# Reading a Minibinder Interface, Mutation by Mutation

The target is a DUF3558 domain-containing protein.

Target sequence: MRRASALLALASLLAGCSVGVPDPAAPKPANSAAGPAAPTVTPGHDAEAVAARDLPFAAGDSLAAGVPVRLSDGLRGAPGWTPGSQDVAGASEYRKADGCQATARVRVNQWPLVVPGDDKVSTEALFRYLDPSILPSYLTPETLRWGGEPDKPGPRVEVLVLDGADKAGTRASASYARLFANAGSSVYISVSCPDRAALAAARADVAARLAVLPPSS

Starting binder sequence: GLKAKVAALWDLVAELRKGMSDREYKEYRREQKGYVSSPEEKEFLDDLFFFVAGIGKPTEEQIEIQLRTPRNEDDRALFEVVLQKVRELNQ

Co-folded model of the target and the binder:
Amino acid sequence: MRRASALLALASLLAGCSVGVPDPAAPKPANSAAGPAAPTVTPGHDAEAVAARDLPFAAGDSLAAGVPVRLSDGLRGAPGWTPGSQDVAGASEYRKADGCQATARVRVNQWPLVVPGDDKVSTEALFRYLDPSILPSYLTPETLRWGGEPDKPGPRVEVLVLDGADKAGTRASASYARLFANAGSSVYISVSCPDRAALAAARADVAARLAVLPPSS
Amino acid sequence: GLKAKVAALWDLVAELRKGMSDREYKEYRREQKGYVSSPEEKEFLDDLFFFVAGIGKPTEEQIEIQLRTPRNEDDRALFEVVLQKVRELNQ
Repeated sequence: MRRASALLALASLLAGCSVGVPDPAAPKPANSAAGPAAPTVTPGHDAEAVAARDLPFAAGDSLAAGVPVRLSDGLRGAPGWTPGSQDVAGASEYRKADGCQATARVRVNQWPLVVPGDDKVSTEALFRYLDPSILPSYLTPETLRWGGEPDKPGPRVEVLVLDGADKAGTRASASYARLFANAGSSVYISVSCPDRAALAAARADVAARLAVLPPSS
Repeated sequence: GLKAKVAALWDLVAELRKGMSDREYKEYRREQKGYVSSPEEKEFLDDLFFFVAGIGKPTEEQIEIQLRTPRNEDDRALFEVVLQKVRELNQ
């Protein structure tokens, strides 16, 4: 039992109690129910100024250390979109009438992939961790909304995008990510559609409505 | 206690990781997550696998920030183990 034994050994260690895993049946402490929030830690940090400007990869150091970003619920209420599960382990799911599906996820504790001072390289490391076959040259810079109101002009945040639409008869997809090195958090948005025309429309909806929310002060 | 159990999980995963390619480790993570049902258990495994792969990049200060507001006791135990491992690397 070479690799199969190794796979089962970890599961066996998890099985006896809450060792290594949360007990989903146990009541959670009130502080844990508030979710993973870091306090505002940097004196002189100007959250209003950070939120008012574009956040290119080069400006990632303007974020407060350890204060996570969030994602808006901007696809809720968008024409043709229906929310699925919301804010379950940092992820929200959406379905569109044309067959598109989107998952928008925020993760904290991304420190193992952080390259200090370099959100772009940190984001490349995130893609490579998720799939080692993803080369940086496959990734295209794009922007999402940085705060603001759906469908309105405002600041933009740079992200990297992997386009997965390539074969006839398969679904077309796009994955957006940014690892915010100073915050120690990342966003990951996955869109999967029946075809490329549906993907293009869904990507337009994402660009206009889904926002990365700047850290609050 | 719980920290000791998490440290044992860490050591097991770290030892298995040494014998795996990156593709094998990706498949290993996917398969282990398939054995648990709750999102909280999946999140714990994601963090464990993530920190095993990347130990030595976070600073002690970054881990201490997380320990001020842990999501639950398993999370606290994990980040206590991470802090111990980071301190060992800095020695």

Nothing here is measured in a lab: every structure and every effect is a computed prediction.

## 1. E31R/D74L

Binder E31, on helix 2, has no steady partner, and D74, on helix 5, only grazes target S18, G20 and V21. What does E31R/D74L do by removing these two peripheral acids?

The variant underperforms in silico, so the starting design remains the parent sequence. Its placement on the target is uncertain. The lost negative charge may matter, but neither mutation can be blamed alone.

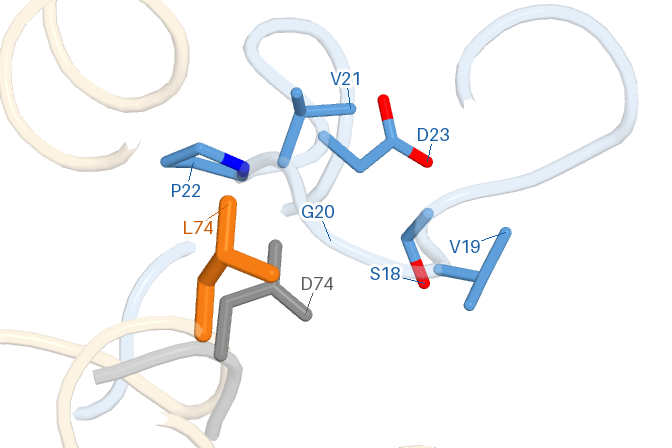
D74L is laid onto the earlier pose near target S18 to D23, with the old side chain gray, the new one orange and target residues blue. The close-ups each come from a single predicted structure, whose polar contacts are dashed; the text follows the consensus of the predictions, so the two can differ.

## 2. E24Y

On helix 2, binder E24 forms a salt bridge with target R3. Can the aromatic ring of E24Y stand in for that charge?

Predicted affinity is far lower, and the mutation is dropped. No reliable pose emerges. Tyrosine can stack against arginine but cannot balance its charge, so the missing ion pair is the likely cost.

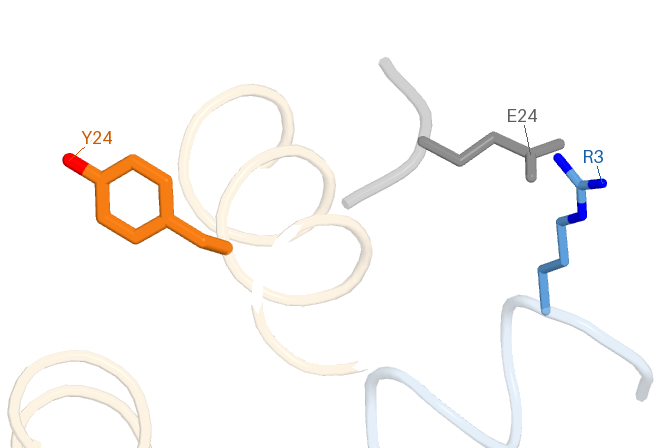
E24Y is overlaid on the earlier pose beside target R3.

## 3. R29G

Binder R29, also on helix 2, lies against target Y129 and hydrogen-bonds to both its side chain and its backbone. What follows when R29G removes the arginine side chain?

The design is much less likely to bind, by the model, and R29 stays. The complex is too uncertain to inspect, but glycine cannot reach across to target Y129 and tends to destabilize helices. Either could contribute.

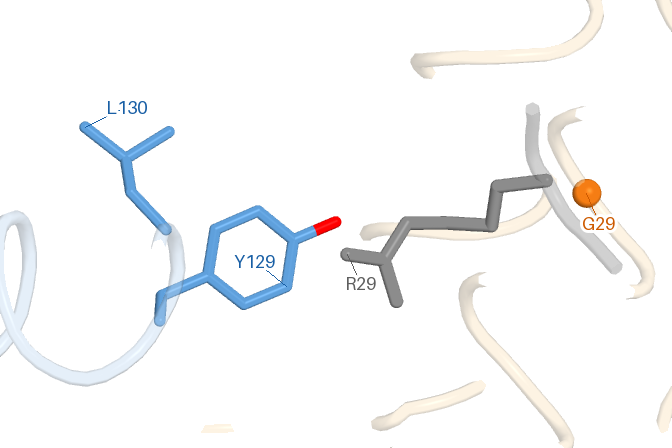
The R29G site is shown with target Y129 and L130.

## 4. Y35M

Further along helix 2, binder Y35 rests on target L8 and A11. How does Y35M fare, trading a rigid ring for a flexible nonpolar chain?

It outperforms in silico and becomes the parent sequence. M35 only brushes target L7 and A11, but the pose shifts: binder E40 now meets target G20, and binder D74 hydrogen-bonds to the backbone of target V19. Removing the ring may let the whole binder settle more favorably.

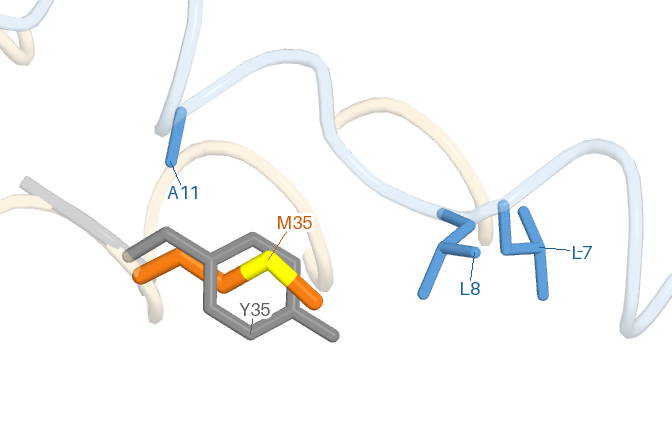
Y35M appears beside target L7, L8 and A11.

## 5. L16W/Q66L

Binder L16, on helix 1, touches target A6, while binder Q66, on helix 4, lies against target N109. Does the interface welcome the extra hydrophobic surface of L16W/Q66L?

Predicted affinity falls sharply, and neither mutation is kept. Without a trustworthy pose, two explanations stay open: tryptophan may be too bulky beside target A6, or leucine may be a poor neighbor for the amide of target N109.

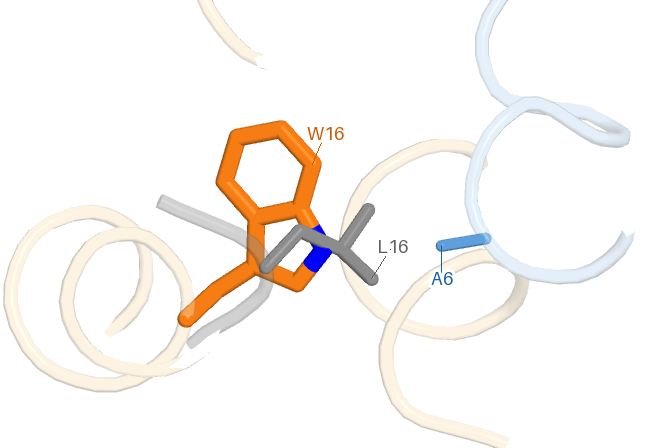
L16W is superimposed on the earlier pose next to target A6.

## 6. Q62W

Binder Q62, on helix 4, leans on target W111. What happens when Q62W offers that tryptophan a second one?

The variant underperforms badly in silico and is set aside. It cannot be placed with confidence. Aromatic stacking needs room and the right angle, and a site that suits a slender glutamine may provide neither.

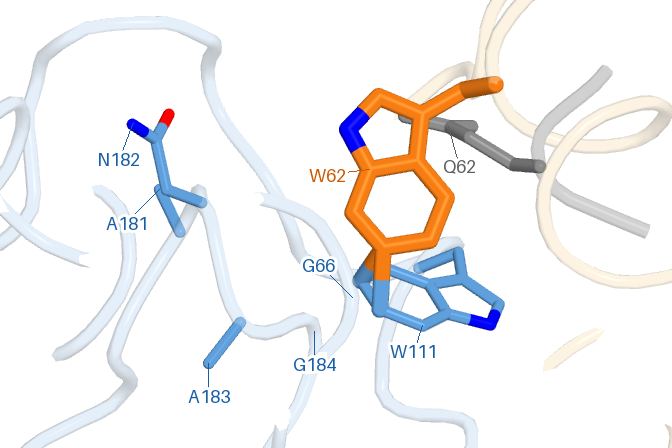
Q62W is shown among target G66, W111 and A181 to G184.

## 7. M35K/F79L

Binder M35 lightly touches target L7 and A11, and binder F79, on helix 5, sits against target N109. Where does M35K/F79L lead, adding a charge at one site and removing a ring at the other?

The design is far more likely to bind, by the model, and both mutations enter the parent sequence. K35 touches as lightly as methionine does, and L79 only skims target N109. Elsewhere, binder D47 gains a hydrogen bond to target N109, the backbone of binder F49 bonds to target Y129, and binder I65 meets target G66, although binder D74 loses its bond to target V19. The smaller leucine may leave room for the D47 bond, but this round cannot divide the credit.

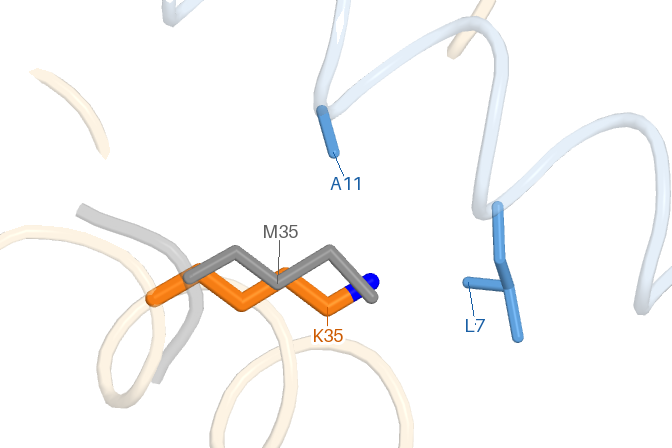
M35K is drawn with target L7 and A11.

## 8. F51V

On helix 3, binder F51 spans target N109 and P112. What comes of trimming this ring too, with F51V?

Predicted affinity is much lower, so F51 is retained. Valine still touches target P112 but no longer reaches N109, and binder D47 loses its hydrogen bond there. New contacts from binder K5, L12 and A53 do not compensate. The ring's reach probably helps seat helix 3 on this target loop.

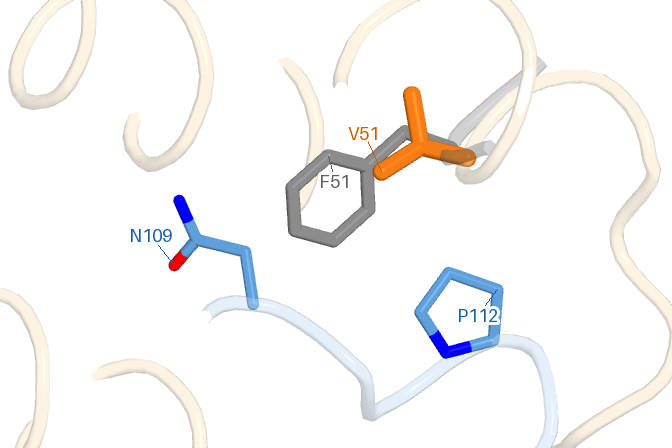
F51V is seen against target N109 and P112.

## 9. D75R

Binder D75, on helix 5, hydrogen-bonds to target N109. Arginine forms hydrogen bonds too, so can D75R do the same job?

This variant strongly underperforms in silico and is discarded. R75 merely grazes target V108 and N109, and both its own bond and that of binder D47 to N109 are absent. Binder P58 also leaves target P112, and binder R71 leaves target V108, despite gains at binder A53 and Q66. A long, positive donor seems a poor substitute for a short acceptor here.

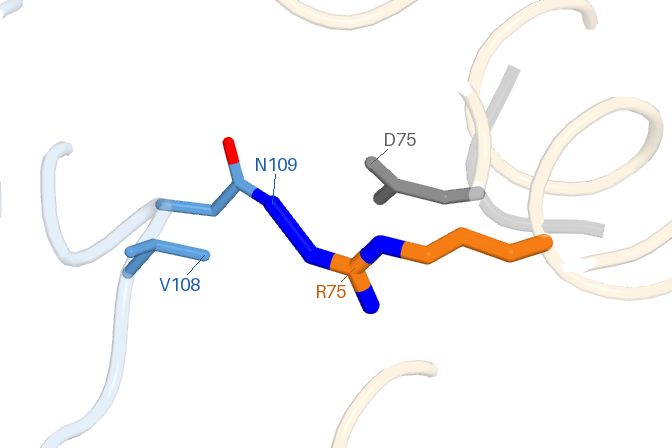
D75R is pictured beside target V108 and N109.

## 10. F50L

Binder F50, on helix 3, nestles among target Q110, L113 and Y129, with a backbone hydrogen bond to Y129. How does this cluster respond to the smaller side chain of F50L?

Predicted affinity is higher, and F50L joins the parent sequence. Leucine keeps all those contacts and adds target P112, suggesting that a branched chain fits better than a flat ring. Binder L2 and E41 also pick up target C17 and V19, respectively. The gain comes even though binder D46 loses its salt bridge to target R107 and binder K33 nears the similarly charged target R105.

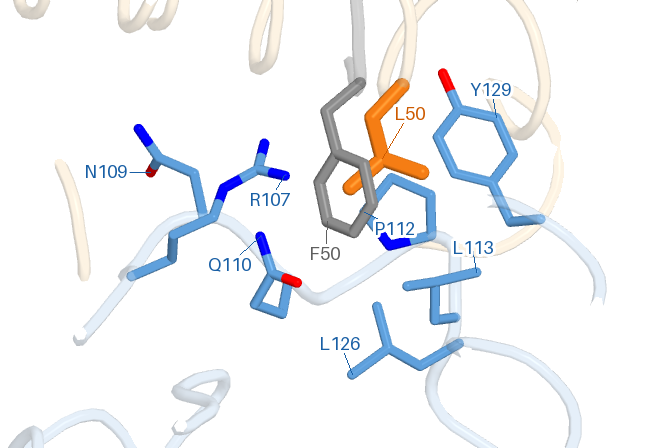
F50L is surrounded by target residues including Q110, P112, L113 and Y129.

## 11. K35Q

Binder K35 now rests on target L7. Does it matter if K35Q takes away its charge?

Predicted affinity is about the same, and the parent sequence keeps lysine. Q35 just reaches target A11, while small contacts come and go elsewhere. The charge appears dispensable, consistent with a loosely engaged position that mainly benefits from losing tyrosine.

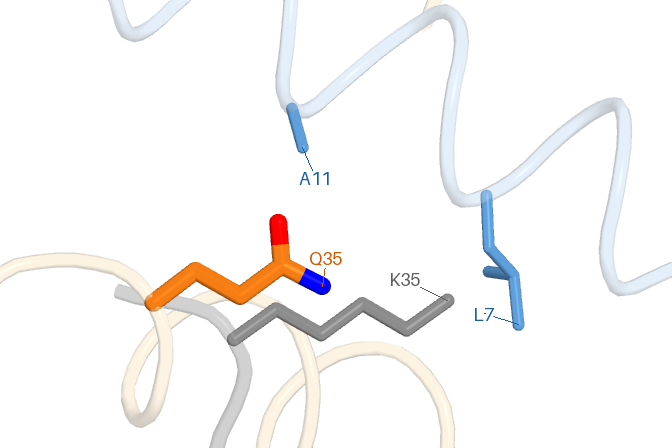
K35Q is displayed with target L7 and A11.

## 12. Q32R/E41M

Binder Q32, on helix 2, contacts target L7 and L10, and binder E41, on helix 3, contacts target V19. What does Q32R/E41M make of these nonpolar neighbors?

The pair performs on a par with the parent sequence in silico and is not adopted. In a shifted pose, R32 bonds to the backbone of target L13 and touches L14, while M41 meets target A6 and L10. Binder L2, L9 and L12 each lose a contact, so gains and losses may cancel.

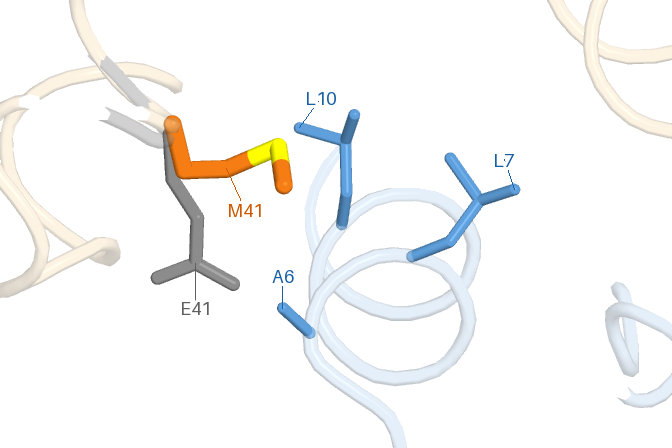
E41M is shown near target A6, L7 and L10, with the old binder laid onto the new pose.

## 13. L2R

Near the start of helix 1, binder L2 touches target C17. What is the effect of placing a charge there with L2R?

The design is about as likely to bind, by the model, and L2 stays. R2 finds no lasting partner, and binder L12 slips off target A6. Both lost contacts probably contribute little.

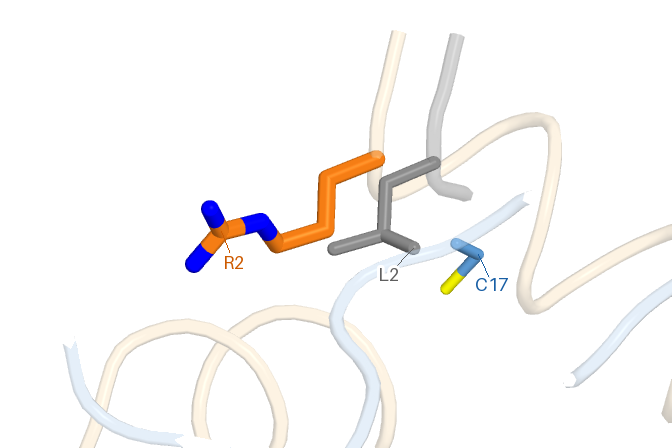
L2R is viewed alongside target C17.

## 14. E31K/K35L

Binder E31 still lacks a steady contact, while K35 lies on target L7. How does E31K/K35L do, moving the lysine one helical turn and offering that target leucine a nonpolar partner?

Predicted affinity hardly moves, and the parent sequence stands. L35 makes no persistent contact, and K31 sits near target R3, a like charge. Both positions seem tolerant. That hints at D74L as the trouble in round 1, though the backgrounds and substitutions differ.

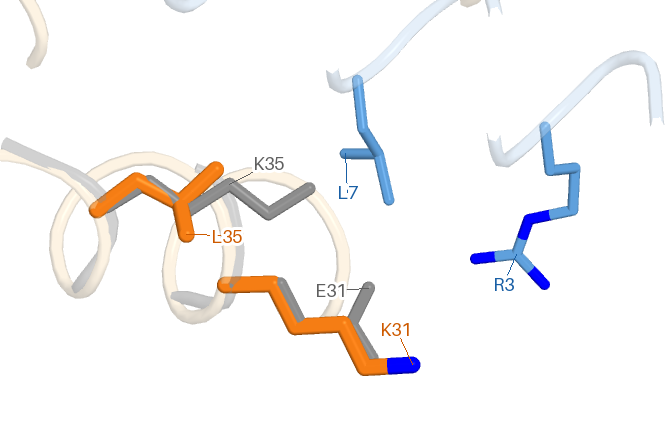
K35L and E31K appear with target R3 and L7.

## 15. K26L/A53E

Binder K26, on helix 2, lies against target D131 and P132 and forms a salt bridge with D131. Binder A53, on helix 3, scarcely reaches target Y129. What does K26L/A53E change?

The variant roughly ties in silico and is not carried forward. L26 keeps both packing contacts without the salt bridge, E53 settles on target Y129, and binder K57 bonds to the backbone of target V114, while binder L12 and I65 each lose a contact. Either the bridge matters little or the new contacts offset it.

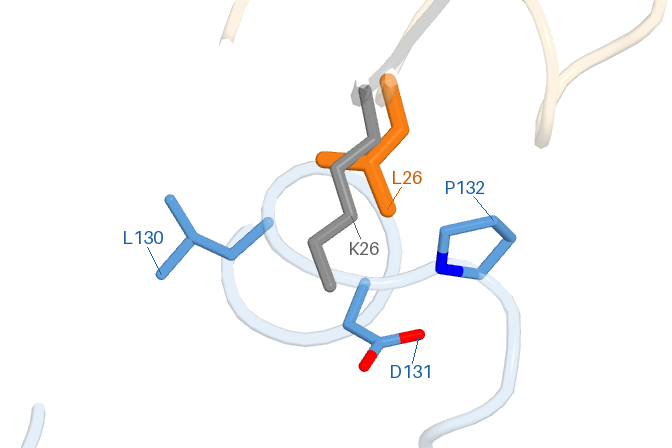
K26L is set against target L130, D131 and P132.

## What this target wants

The best design of the series differs from the start by Y35K/F50L/F79L. Its predicted affinity is far higher, and its interface is modelled with confidence.

Final sequence: GLKAKVAALWDLVAELRKGMSDREYKEYRREQKGKVSSPEEKEFLDDLFLFVAGIGKPTEEQIEIQLRTPRNEDDRALLEVVLQKVRELNQ

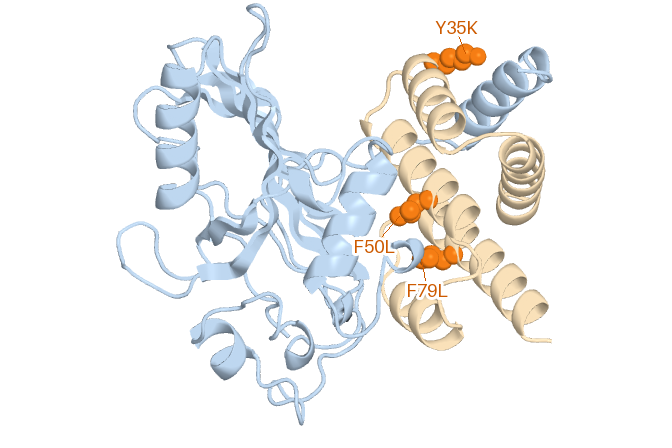
The final complex shows the target in pale blue and the binder in pale orange, with binder K35, L50 and L79 as orange spheres.

The predictions favor a binder anchored on target N109 to L113 and on Y129. They prefer leucine to phenylalanine at binder position 50, but phenylalanine to valine at 51, so size must be judged site by site. Short acids at binder 47 and 75 hydrogen-bond to target N109, and arginine at binder 29 holds target Y129. Glutamate at binder 24 is also favored over tyrosine, although its salt bridge is not among the final contacts.

Around that core, the leucines of binder helix 1 cover the target's nonpolar helix from A6 to C17. Binder position 35 accepts several nonaromatic side chains, and leucine at 79 belongs to the best design without being tested alone. Binder positions 2, 26, 31, 32, 41 and 53 tolerate the changes tried, mostly in pairs.

The predictions argue against tryptophan at binder 62, the pairs L16W/Q66L and E31R/D74L, and mutations that strip hydrogen bonds from target N109 or Y129.